The target is the DUF1653 domain-containing protein of Candidatus Chromulinivorax destructor.

Target sequence: MKAGDTYQHYKGGMYEIIAPVAHHSEDLSEMVVYKALYHAPGFGDNSVWVRPRAMFKESVVIDGKNVLRFKKVGSLSNNTPFVTNVVDAYAQAYGKTK

Starting antibody Fv, numbered sequentially along each chain: VH: EVQLVESGGGLVQPGGSLRLSCAASGYDIKYLAIHWVRQAPGKGLEWVGYNDLDIGIINYNEKFKGRFTISSDKSKNTAYLQMNSLRAEDTAVYYCSREGRYYALDYWGQGTLVTVSS VL: DIQMTQSPSSLSASVGDRVTITCRASQAIRNLLAWYQQKPGKAPKLLIYSASTLHTGVPSRFSGSGSGTDFTLTISSLQPEDFATYYCQEGYSWPFTFGQGTKVEIK

Predicted starting complex, target first:
Amino acid sequence: MKAGDTYQHYKGGMYEIIAPVAHHSEDLSEMVVYKALYHAPGFGDNSVWVRPRAMFKESVVIDGKNVLRFKKVGSLSNNTPFVTNVVDAYAQAYGKTK
Amino acid sequence: EVQLVESGGGLVQPGGSLRLSCAASGYDIKYLAIHWVRQAPGKGLEWVGYNDLDIGIINYNEKFKGRFTISSDKSKNTAYLQMNSLRAEDTAVYYCSREGRYYALDYWGQGTLVTVSS
Amino acid sequence: DIQMTQSPSSLSASVGDRVTITCRASQAIRNLLAWYQQKPGKAPKLLIYSASTLHTGVPSRFSGSGSGTDFTLTISSLQPEDFATYYCQEGYSWPFTFGQGTKVEIK
Repeated sequence: MKAGDTYQHYKGGMYEIIAPVAHHSEDLSEMVVYKALYHAPGFGDNSVWVRPRAMFKESVVIDGKNVLRFKKVGSLSNNTPFVTNVVDAYAQAYGKTK
Repeated sequence: EVQLVESGGGLVQPGGSLRLSCAASGYDIKYLAIHWVRQAPGKGLEWVGYNDLDIGIINYNEKFKGRFTISSDKSKNTAYLQMNSLRAEDTAVYYCSREGRYYALDYWGQGTLVTVSS
Repeated sequence: DIQMTQSPSSLSASVGDRVTITCRASQAIRNLLAWYQQKPGKAPKLLIYSASTLHTGVPSRFSGSGSGTDFTLTISSLQPEDFATYYCQEGYSWPFTFGQGTKVEIK
């Protein structure tokens, strides 16, 4: 899982990974930050979501079948400029102080 | 196979209350939302609301807000529609349905009739 | 609220006819449109989602097209079991809304 990878939720919604790992600041648990690539009622276009990394990667049972909650459908070769730019900008800002 | 079975319909006086149940089998309601849709006799379909347990959202058609409450019991794989302050215009067949892909409703129960009459 | 307007409200057709039903949204809804078939005394059945994707088990004579505000359901060769009422539904914003229905009757 890499920033810019695309995933499909079992309900068909497409998502792009913003951060494959983010740490919860109070307990250090691992989260995935991801962006919807569709219009979500009540949340608009390109809404941003967070979920525990284990839960993002888990399988669920839908109609008697084990399916991934999110299935990878694209790689970094399909990366979007926004995800790349945000990660690069953050690294530049904090990388200069190290 | 996926099945949805509504129950709890019947005759009720105006101002009364009724609780409808939607028992789901063949899938876990925690992963695919249950919607409530009603159809007055001889009329079209009207969305009442839904509960998405995966992301923790409940939403209602505004015209029912305050009178109707949607809830779920995950341990019984059952959704509920609590209807209060019922009026004659609430007379309808009430369906529960499952949200499939892209907010389409891919499985429907057979409906339960609610009649509000003095 | 998004208003969904179906046209026509009813039509009469013969077995073998090509039938076209339209649905217009009061604002753009992208492709978040579903079509349902309902027979008297029965629950609706999903035919098409995402404007043009056929739901599993639906005969290939059904097809959908459109995006934005204007959508079409087509039955390429009407069969006896296709006499029913058809509804469109938008999945774009709350409250989700249905068209008023199009009744397809035997001529």

All structures and all effects of sequence changes are inferred from computational predictions, not measured.

Round 1 tests heavy p.Tyr103Gln in CDR-H3, where the tyrosine rests against target Pro41. With this swap in place, the binder is predicted to roughly match the starting design, which remains the incumbent. Glutamine also reaches Pro41, and heavy Ile55 gains a contact with target Trp49. An aromatic ring seems dispensable at this position.

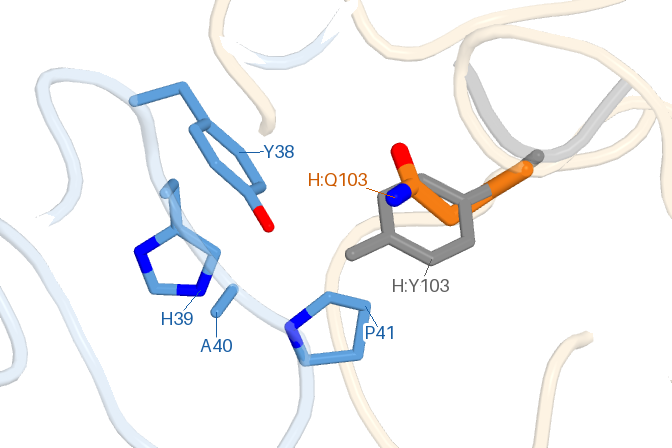
Heavy p.Tyr103Gln beside target Tyr38, His39, Ala40 and Pro41, with the old side chain in gray, the new one in orange and target residues in blue. Dashes in these pictures mark polar contacts in a single prediction; the text goes by what most predictions agree on, which may be fewer bonds.

Round 2 tests heavy p.Tyr102Trp in CDR-H3. The tyrosine shares a main-chain hydrogen bond with target Lys11 and lies against target Gly12, hydrogen-bonding to its backbone. If this swap is engineered in, the target is expected to find the binder a tighter partner, and the variant becomes the incumbent. Tryptophan keeps the Lys11 bond and gives up the one to Gly12, but covers target Gly12, Gly13 and Tyr38. Light Tyr92 also gains a hydrogen bond to target His39. The larger ring probably suits the flat surface that the glycines leave exposed.

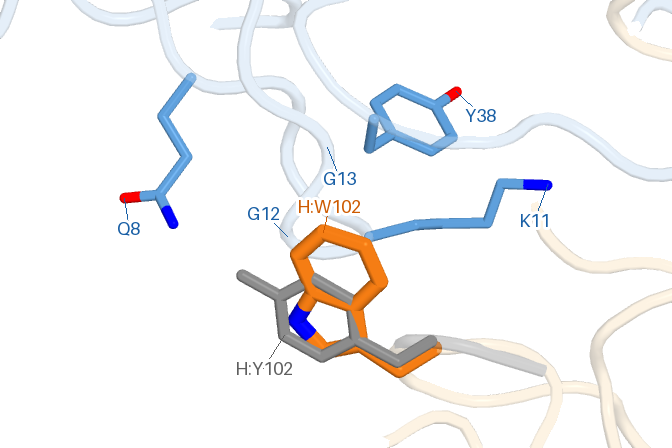
Heavy p.Tyr102Trp with target Gln8, Lys11, Gly12, Gly13 and Tyr38.

Round 3 tests heavy p.Leu32His in CDR-H1, where the leucine sits among target Tyr10, Lys11 and Ile62. With the swap applied, predicted binding is sharply reduced, and the incumbent stays. The variant cannot be placed reliably on the target, so its contacts are unknown. A polar, rigid imidazole plausibly fits this largely nonpolar site poorly.

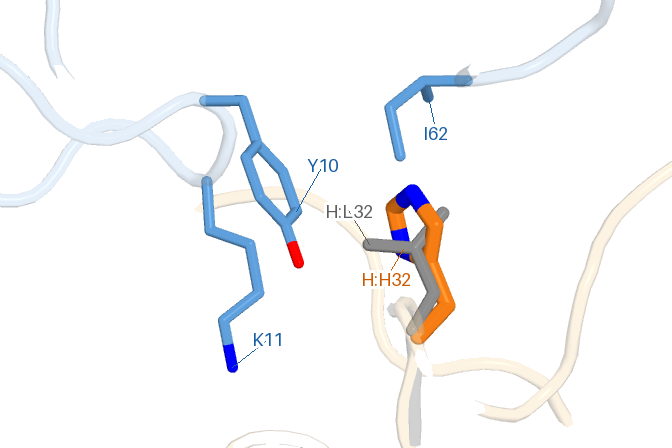
Heavy p.Leu32His, superimposed on the earlier design's pose, with target Tyr10, Lys11 and Ile62.

Round 4 tests heavy p.Asp54Trp in CDR-H2, where the aspartate forms salt bridges with target Arg51 and Arg69. Were the binder to take on this swap, the predicted result would be a loss of binding, so it is not kept. Tryptophan makes a backbone hydrogen bond to Arg51 and contacts target Arg51, Met55, Arg69 and Phe70. Heavy Tyr31 trades target Tyr10 for Arg69, and light Tyr92 loses its newly gained hydrogen bond. The added nonpolar contact apparently cannot replace charge pairing with the arginines.

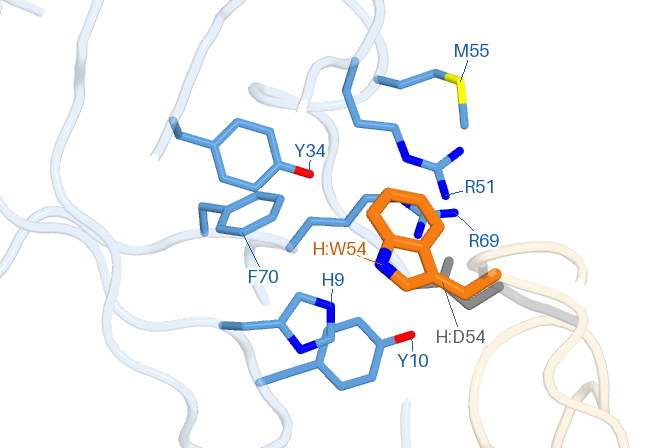
Heavy p.Asp54Trp with target residues including Arg51, Met55, Arg69 and Phe70.

Round 5 considers heavy p.Tyr27Asp in CDR-H1, where the tyrosine only grazes target Asp63. Relative to the incumbent, computed affinity is lowered, and the swap is dropped. The new aspartate hydrogen-bonds to the backbone of Asp63 but brings like charges together. Although heavy Asp54 and Ile55 gain contacts, heavy Tyr31 and Leu32 both lose target Tyr10, and Tyr31 also loses target Ile62. Repulsion may unsettle the loop.

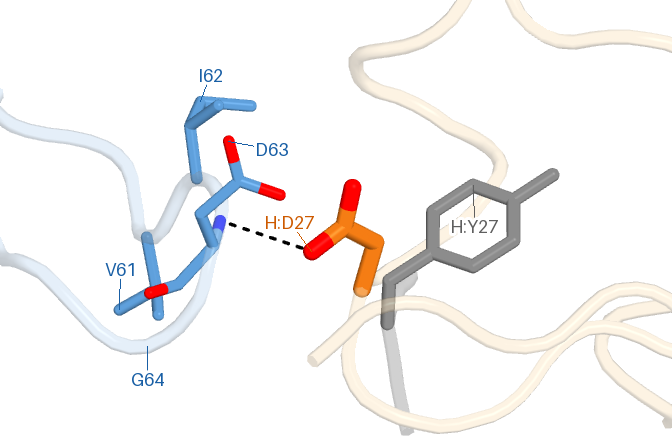
Heavy p.Tyr27Asp with target Val61, Ile62, Asp63 and Gly64.

Round 6 tests heavy p.Tyr31Leu in CDR-H1. The tyrosine lies against target Tyr10, Val60 and Ile62, and its backbone hydrogen-bonds to Tyr10. The prediction is that this swap strengthens binding, and it joins the incumbent. Leucine makes the same contacts, so these do not explain the gain. A compact aliphatic side chain may simply fit the hydrophobic patch more comfortably.

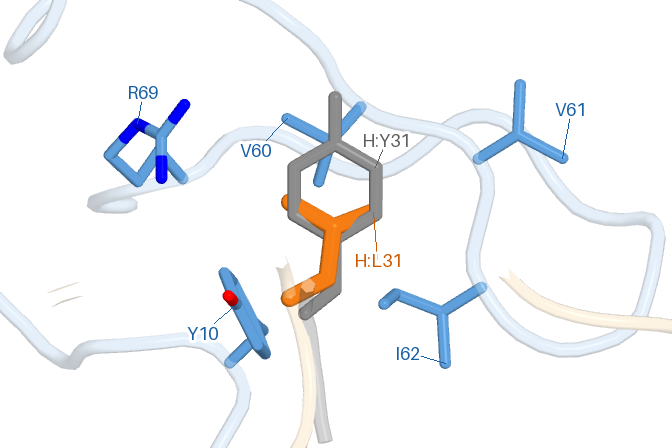
Heavy p.Tyr31Leu with target Tyr10, Val60, Val61, Ile62 and Arg69.

Round 7 tests heavy p.Leu32His next to the new heavy Leu31, with Leu32 still touching target Tyr10, Lys11 and Ile62. With histidine in place, the modelled binder appears to underperform the incumbent by a wide margin, and leucine stays. Histidine retains Tyr10 and Lys11 but loses Ile62. Together with round 3, this suggests that the site needs leucine's shape or hydrophobicity beside either neighbour.

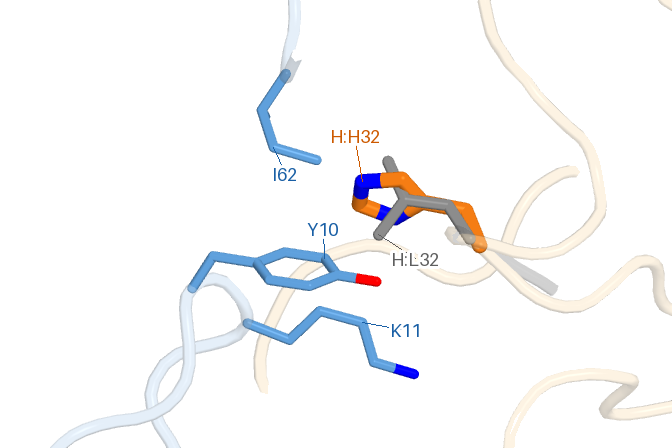
Heavy p.Leu32His with target Tyr10, Lys11 and Ile62.

Round 8 tests light p.Gly91Thr in CDR-L3, where the glycine brushes target Pro41. If threonine is introduced, the target is expected to find the binder an essentially unchanged partner, and the incumbent stands. Contact with Pro41 remains marginal, so the added side chain seems to be accommodated without contributing.

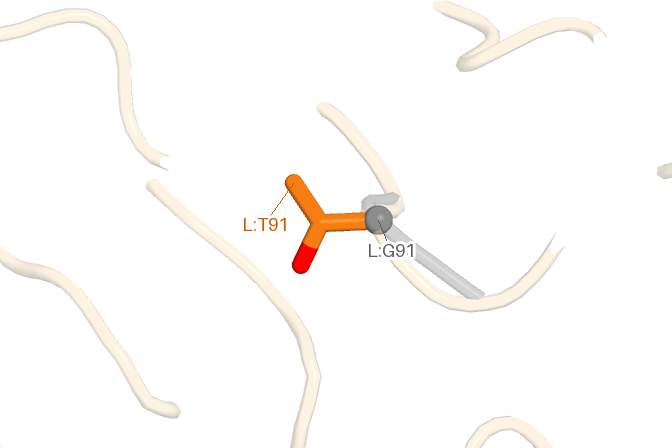
Light p.Gly91Thr, with the old binder superimposed on the new pose and no target residue near enough to draw.

Round 9 tests light p.Trp94Leu in CDR-L3, where the tryptophan covers target Pro41 and Gly42. With the swap applied, predicted binding is about maintained, and the incumbent is retained. Leucine holds Pro41 and lets go of Gly42, which implies that the indole's extra reach adds little.

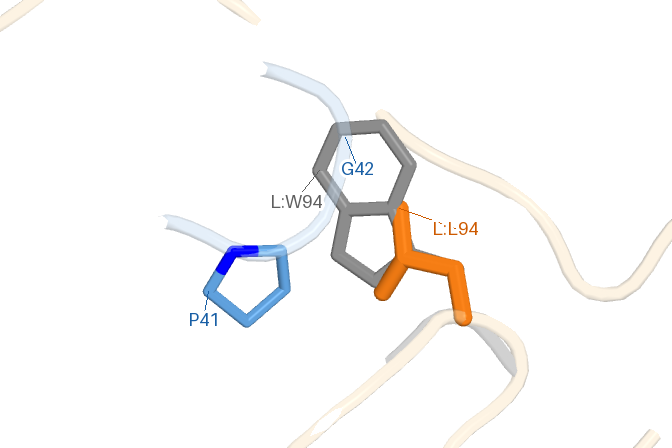
Light p.Trp94Leu with target Pro41 and Gly42, the old binder superimposed on the new pose.

Round 10 combines heavy p.Ile57Phe with light p.Arg30Ser/p.His55Gln/p.Trp94Leu. Beforehand, heavy Ile57 in CDR-H2 touches target Phe43, and light Arg30 in CDR-L1 forms a salt bridge with target Asp45. Light His55 in CDR-L2 has no consistent partner on the target, while light Trp94 covers target Pro41 and Gly42. Were the binder to take on all four swaps, the predicted result would be an improvement in binding, and the set is carried forward.

Heavy Phe57 now meets target Phe43, as does heavy Ile55, and light Leu94 keeps target Pro41. Light Ser30 and Gln55 make no lasting contact, so the salt bridge is gone, and light Tyr92 loses its backbone hydrogen bond to target His39. Closer enclosure of Phe43 is a plausible cause, but no single swap can be credited. Only light p.Trp94Leu has been tested alone, with a neutral outcome.

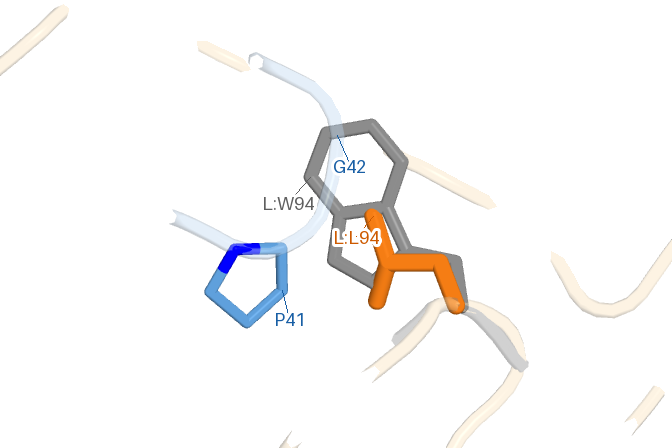
Light p.Trp94Leu in round 10 with target Pro41 and Gly42, the old binder superimposed on the new pose.

Round 11 considers heavy p.Arg101Ile in CDR-H3. In the incumbent, the arginine hydrogen-bonds to the backbone of target Tyr10 and lies along target Lys11. Computed affinity is neither clearly raised nor lowered, so arginine stays. Isoleucine preserves the Lys11 contact without the hydrogen bond, suggesting that nonpolar contact suffices here.

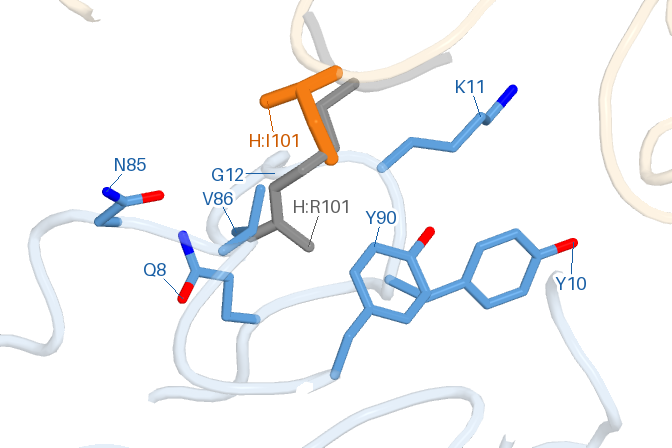
Heavy p.Arg101Ile with target residues including Gln8, Tyr10, Lys11 and Gly12.

Round 12 tests light p.Ser30Gly in CDR-L1, where the serine does not stably engage the target. The expectation is that this swap leaves binding about unchanged, and it is not adopted. Glycine only skims target Gln92, consistent with a peripheral position.

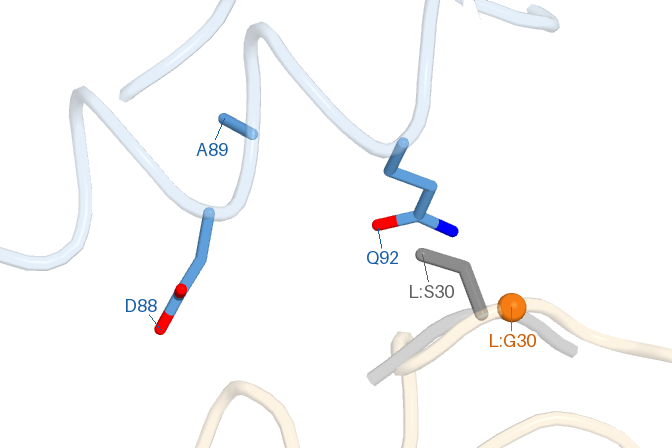
Light p.Ser30Gly with target Asp88, Ala89 and Gln92.

Round 13 tests heavy p.Arg98Met in CDR-H3, where the arginine forms a salt bridge with target Asp63. With methionine in place, the binder is predicted to fall far short of the incumbent, and the swap is discarded. Methionine finds no stable partner and the binder shifts on the target. Heavy Leu31 loses target Ile62 and heavy Leu32 loses target Tyr10 and Lys11, while heavy Tyr27 and light Tyr92 and Leu94 pick up contacts. The salt bridge probably holds CDR-H1 in register with its hydrophobic patch.

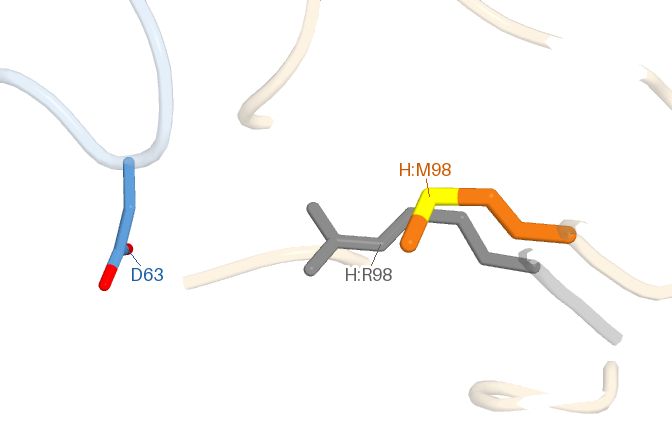
Heavy p.Arg98Met with target Asp63.

Round 14 tests light p.Phe96Gly in CDR-L3, where the ring leans on target Pro41. If glycine is engineered in, the target is expected to find the binder a looser partner, so phenylalanine is kept. Glycine cannot reach Pro41. Heavy Tyr103 and light Tyr92 gain hydrogen bonds to target Tyr38 and His39, respectively, and light Leu94 reaches target Gly42, but these apparently do not offset the missing ring.

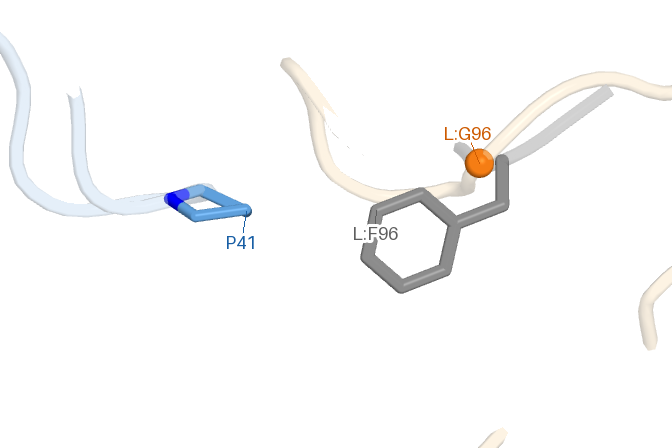
Light p.Phe96Gly with target Pro41.

Round 15 tests heavy p.Gly100Glu in CDR-H3, where the glycine makes glancing contact with target Lys11. With the swap applied, modelled binding is reduced, and the incumbent stands. The glutamate lands near the like-charged target Asp63, and Lys11 loses its salt bridge to heavy Glu99 and its main-chain hydrogen bond to heavy Trp102. Repulsion, the loss of glycine's backbone freedom, or both may distort the loop.

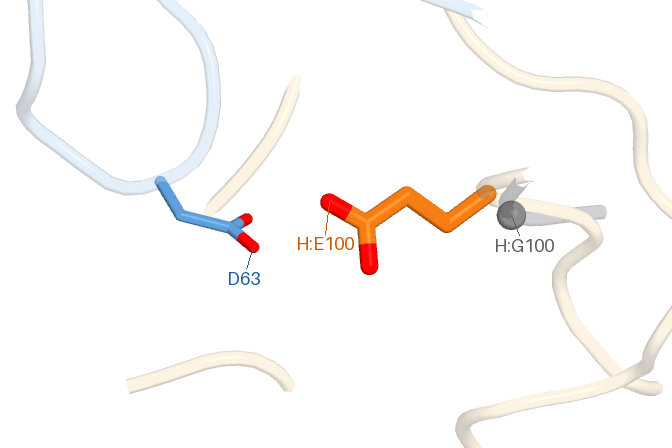
Heavy p.Gly100Glu with target Asp63.

Round 16 tests heavy p.Arg101Leu, replacing the CDR-H3 arginine that bonds to the backbone of target Tyr10 and flanks target Lys11. Were the binder to take on this swap, the predicted result would be no appreciable change in binding, and the incumbent is kept. Leucine, like isoleucine, retains only the Lys11 contact, again suggesting that positive charge is optional here.

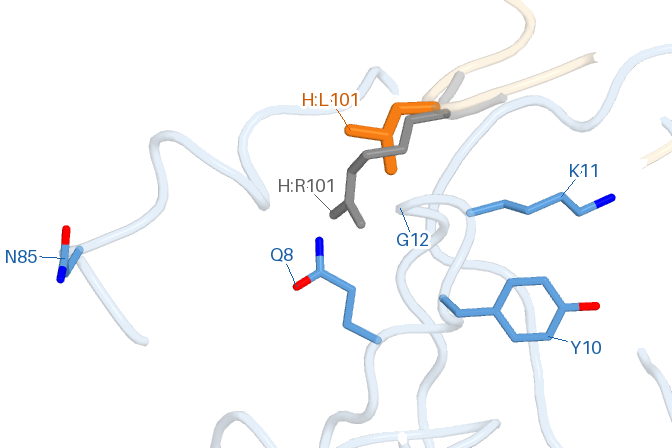
Heavy p.Arg101Leu with target Gln8, Tyr10, Lys11, Gly12 and Asn85.

The best design overall is the incumbent from round 10, carrying heavy p.Tyr31Leu/p.Ile57Phe/p.Tyr102Trp and light p.Arg30Ser/p.His55Gln/p.Trp94Leu. It is predicted to bind far better than the starting design, and its interface is modelled with confidence.

Final sequence: VH: EVQLVESGGGLVQPGGSLRLSCAASGYDIKLLAIHWVRQAPGKGLEWVGYNDLDIGFINYNEKFKGRFTISSDKSKNTAYLQMNSLRAEDTAVYYCSREGRWYALDYWGQGTLVTVSS VL: DIQMTQSPSSLSASVGDRVTITCRASQAISNLLAWYQQKPGKAPKLLIYSASTLQTGVPSRFSGSGSGTDFTLTISSLQPEDFATYYCQEGYSLPFTFGQGTKVEIK

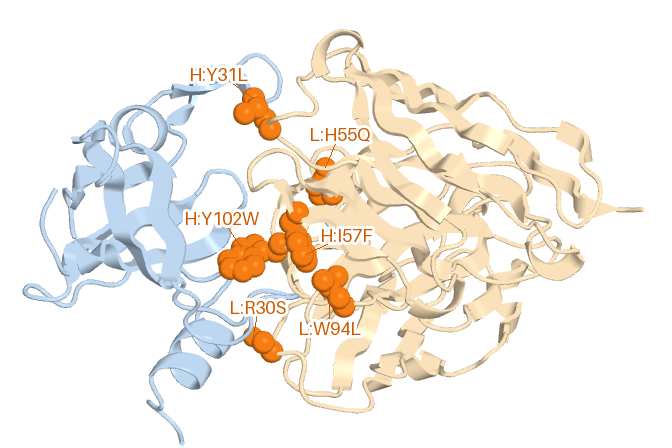
The whole final complex, with the target in pale blue, the binder in pale orange and the side chains that differ from the start as orange spheres.

Against this target, the predictions favor matched charges around well-fitted nonpolar contacts, mostly supplied by the heavy chain. Heavy Arg98 pairs with target Asp63, and heavy Asp54 with target Arg51 and Arg69. Heavy Asp52 and Glu99 pair with target Lys11, although neither is tested directly. The preferred nonpolar residues are leucines at heavy 31 and 32 against target Tyr10 and Ile62, tryptophan at heavy 102 over target Gly12, Gly13 and Tyr38, and phenylalanine at light 96 against target Pro41. Heavy Phe57 against target Phe43 is supported only as part of a combination.

Heavy 101 and 103 and light 30, 91 and 94 tolerate the swaps tried. The predictions disfavor replacing the charge at heavy 54 or 98 with a hydrophobic side chain, putting histidine at heavy 32, stripping the side chain from light 96, and placing acidic residues near target Asp63 at heavy 27 or 100.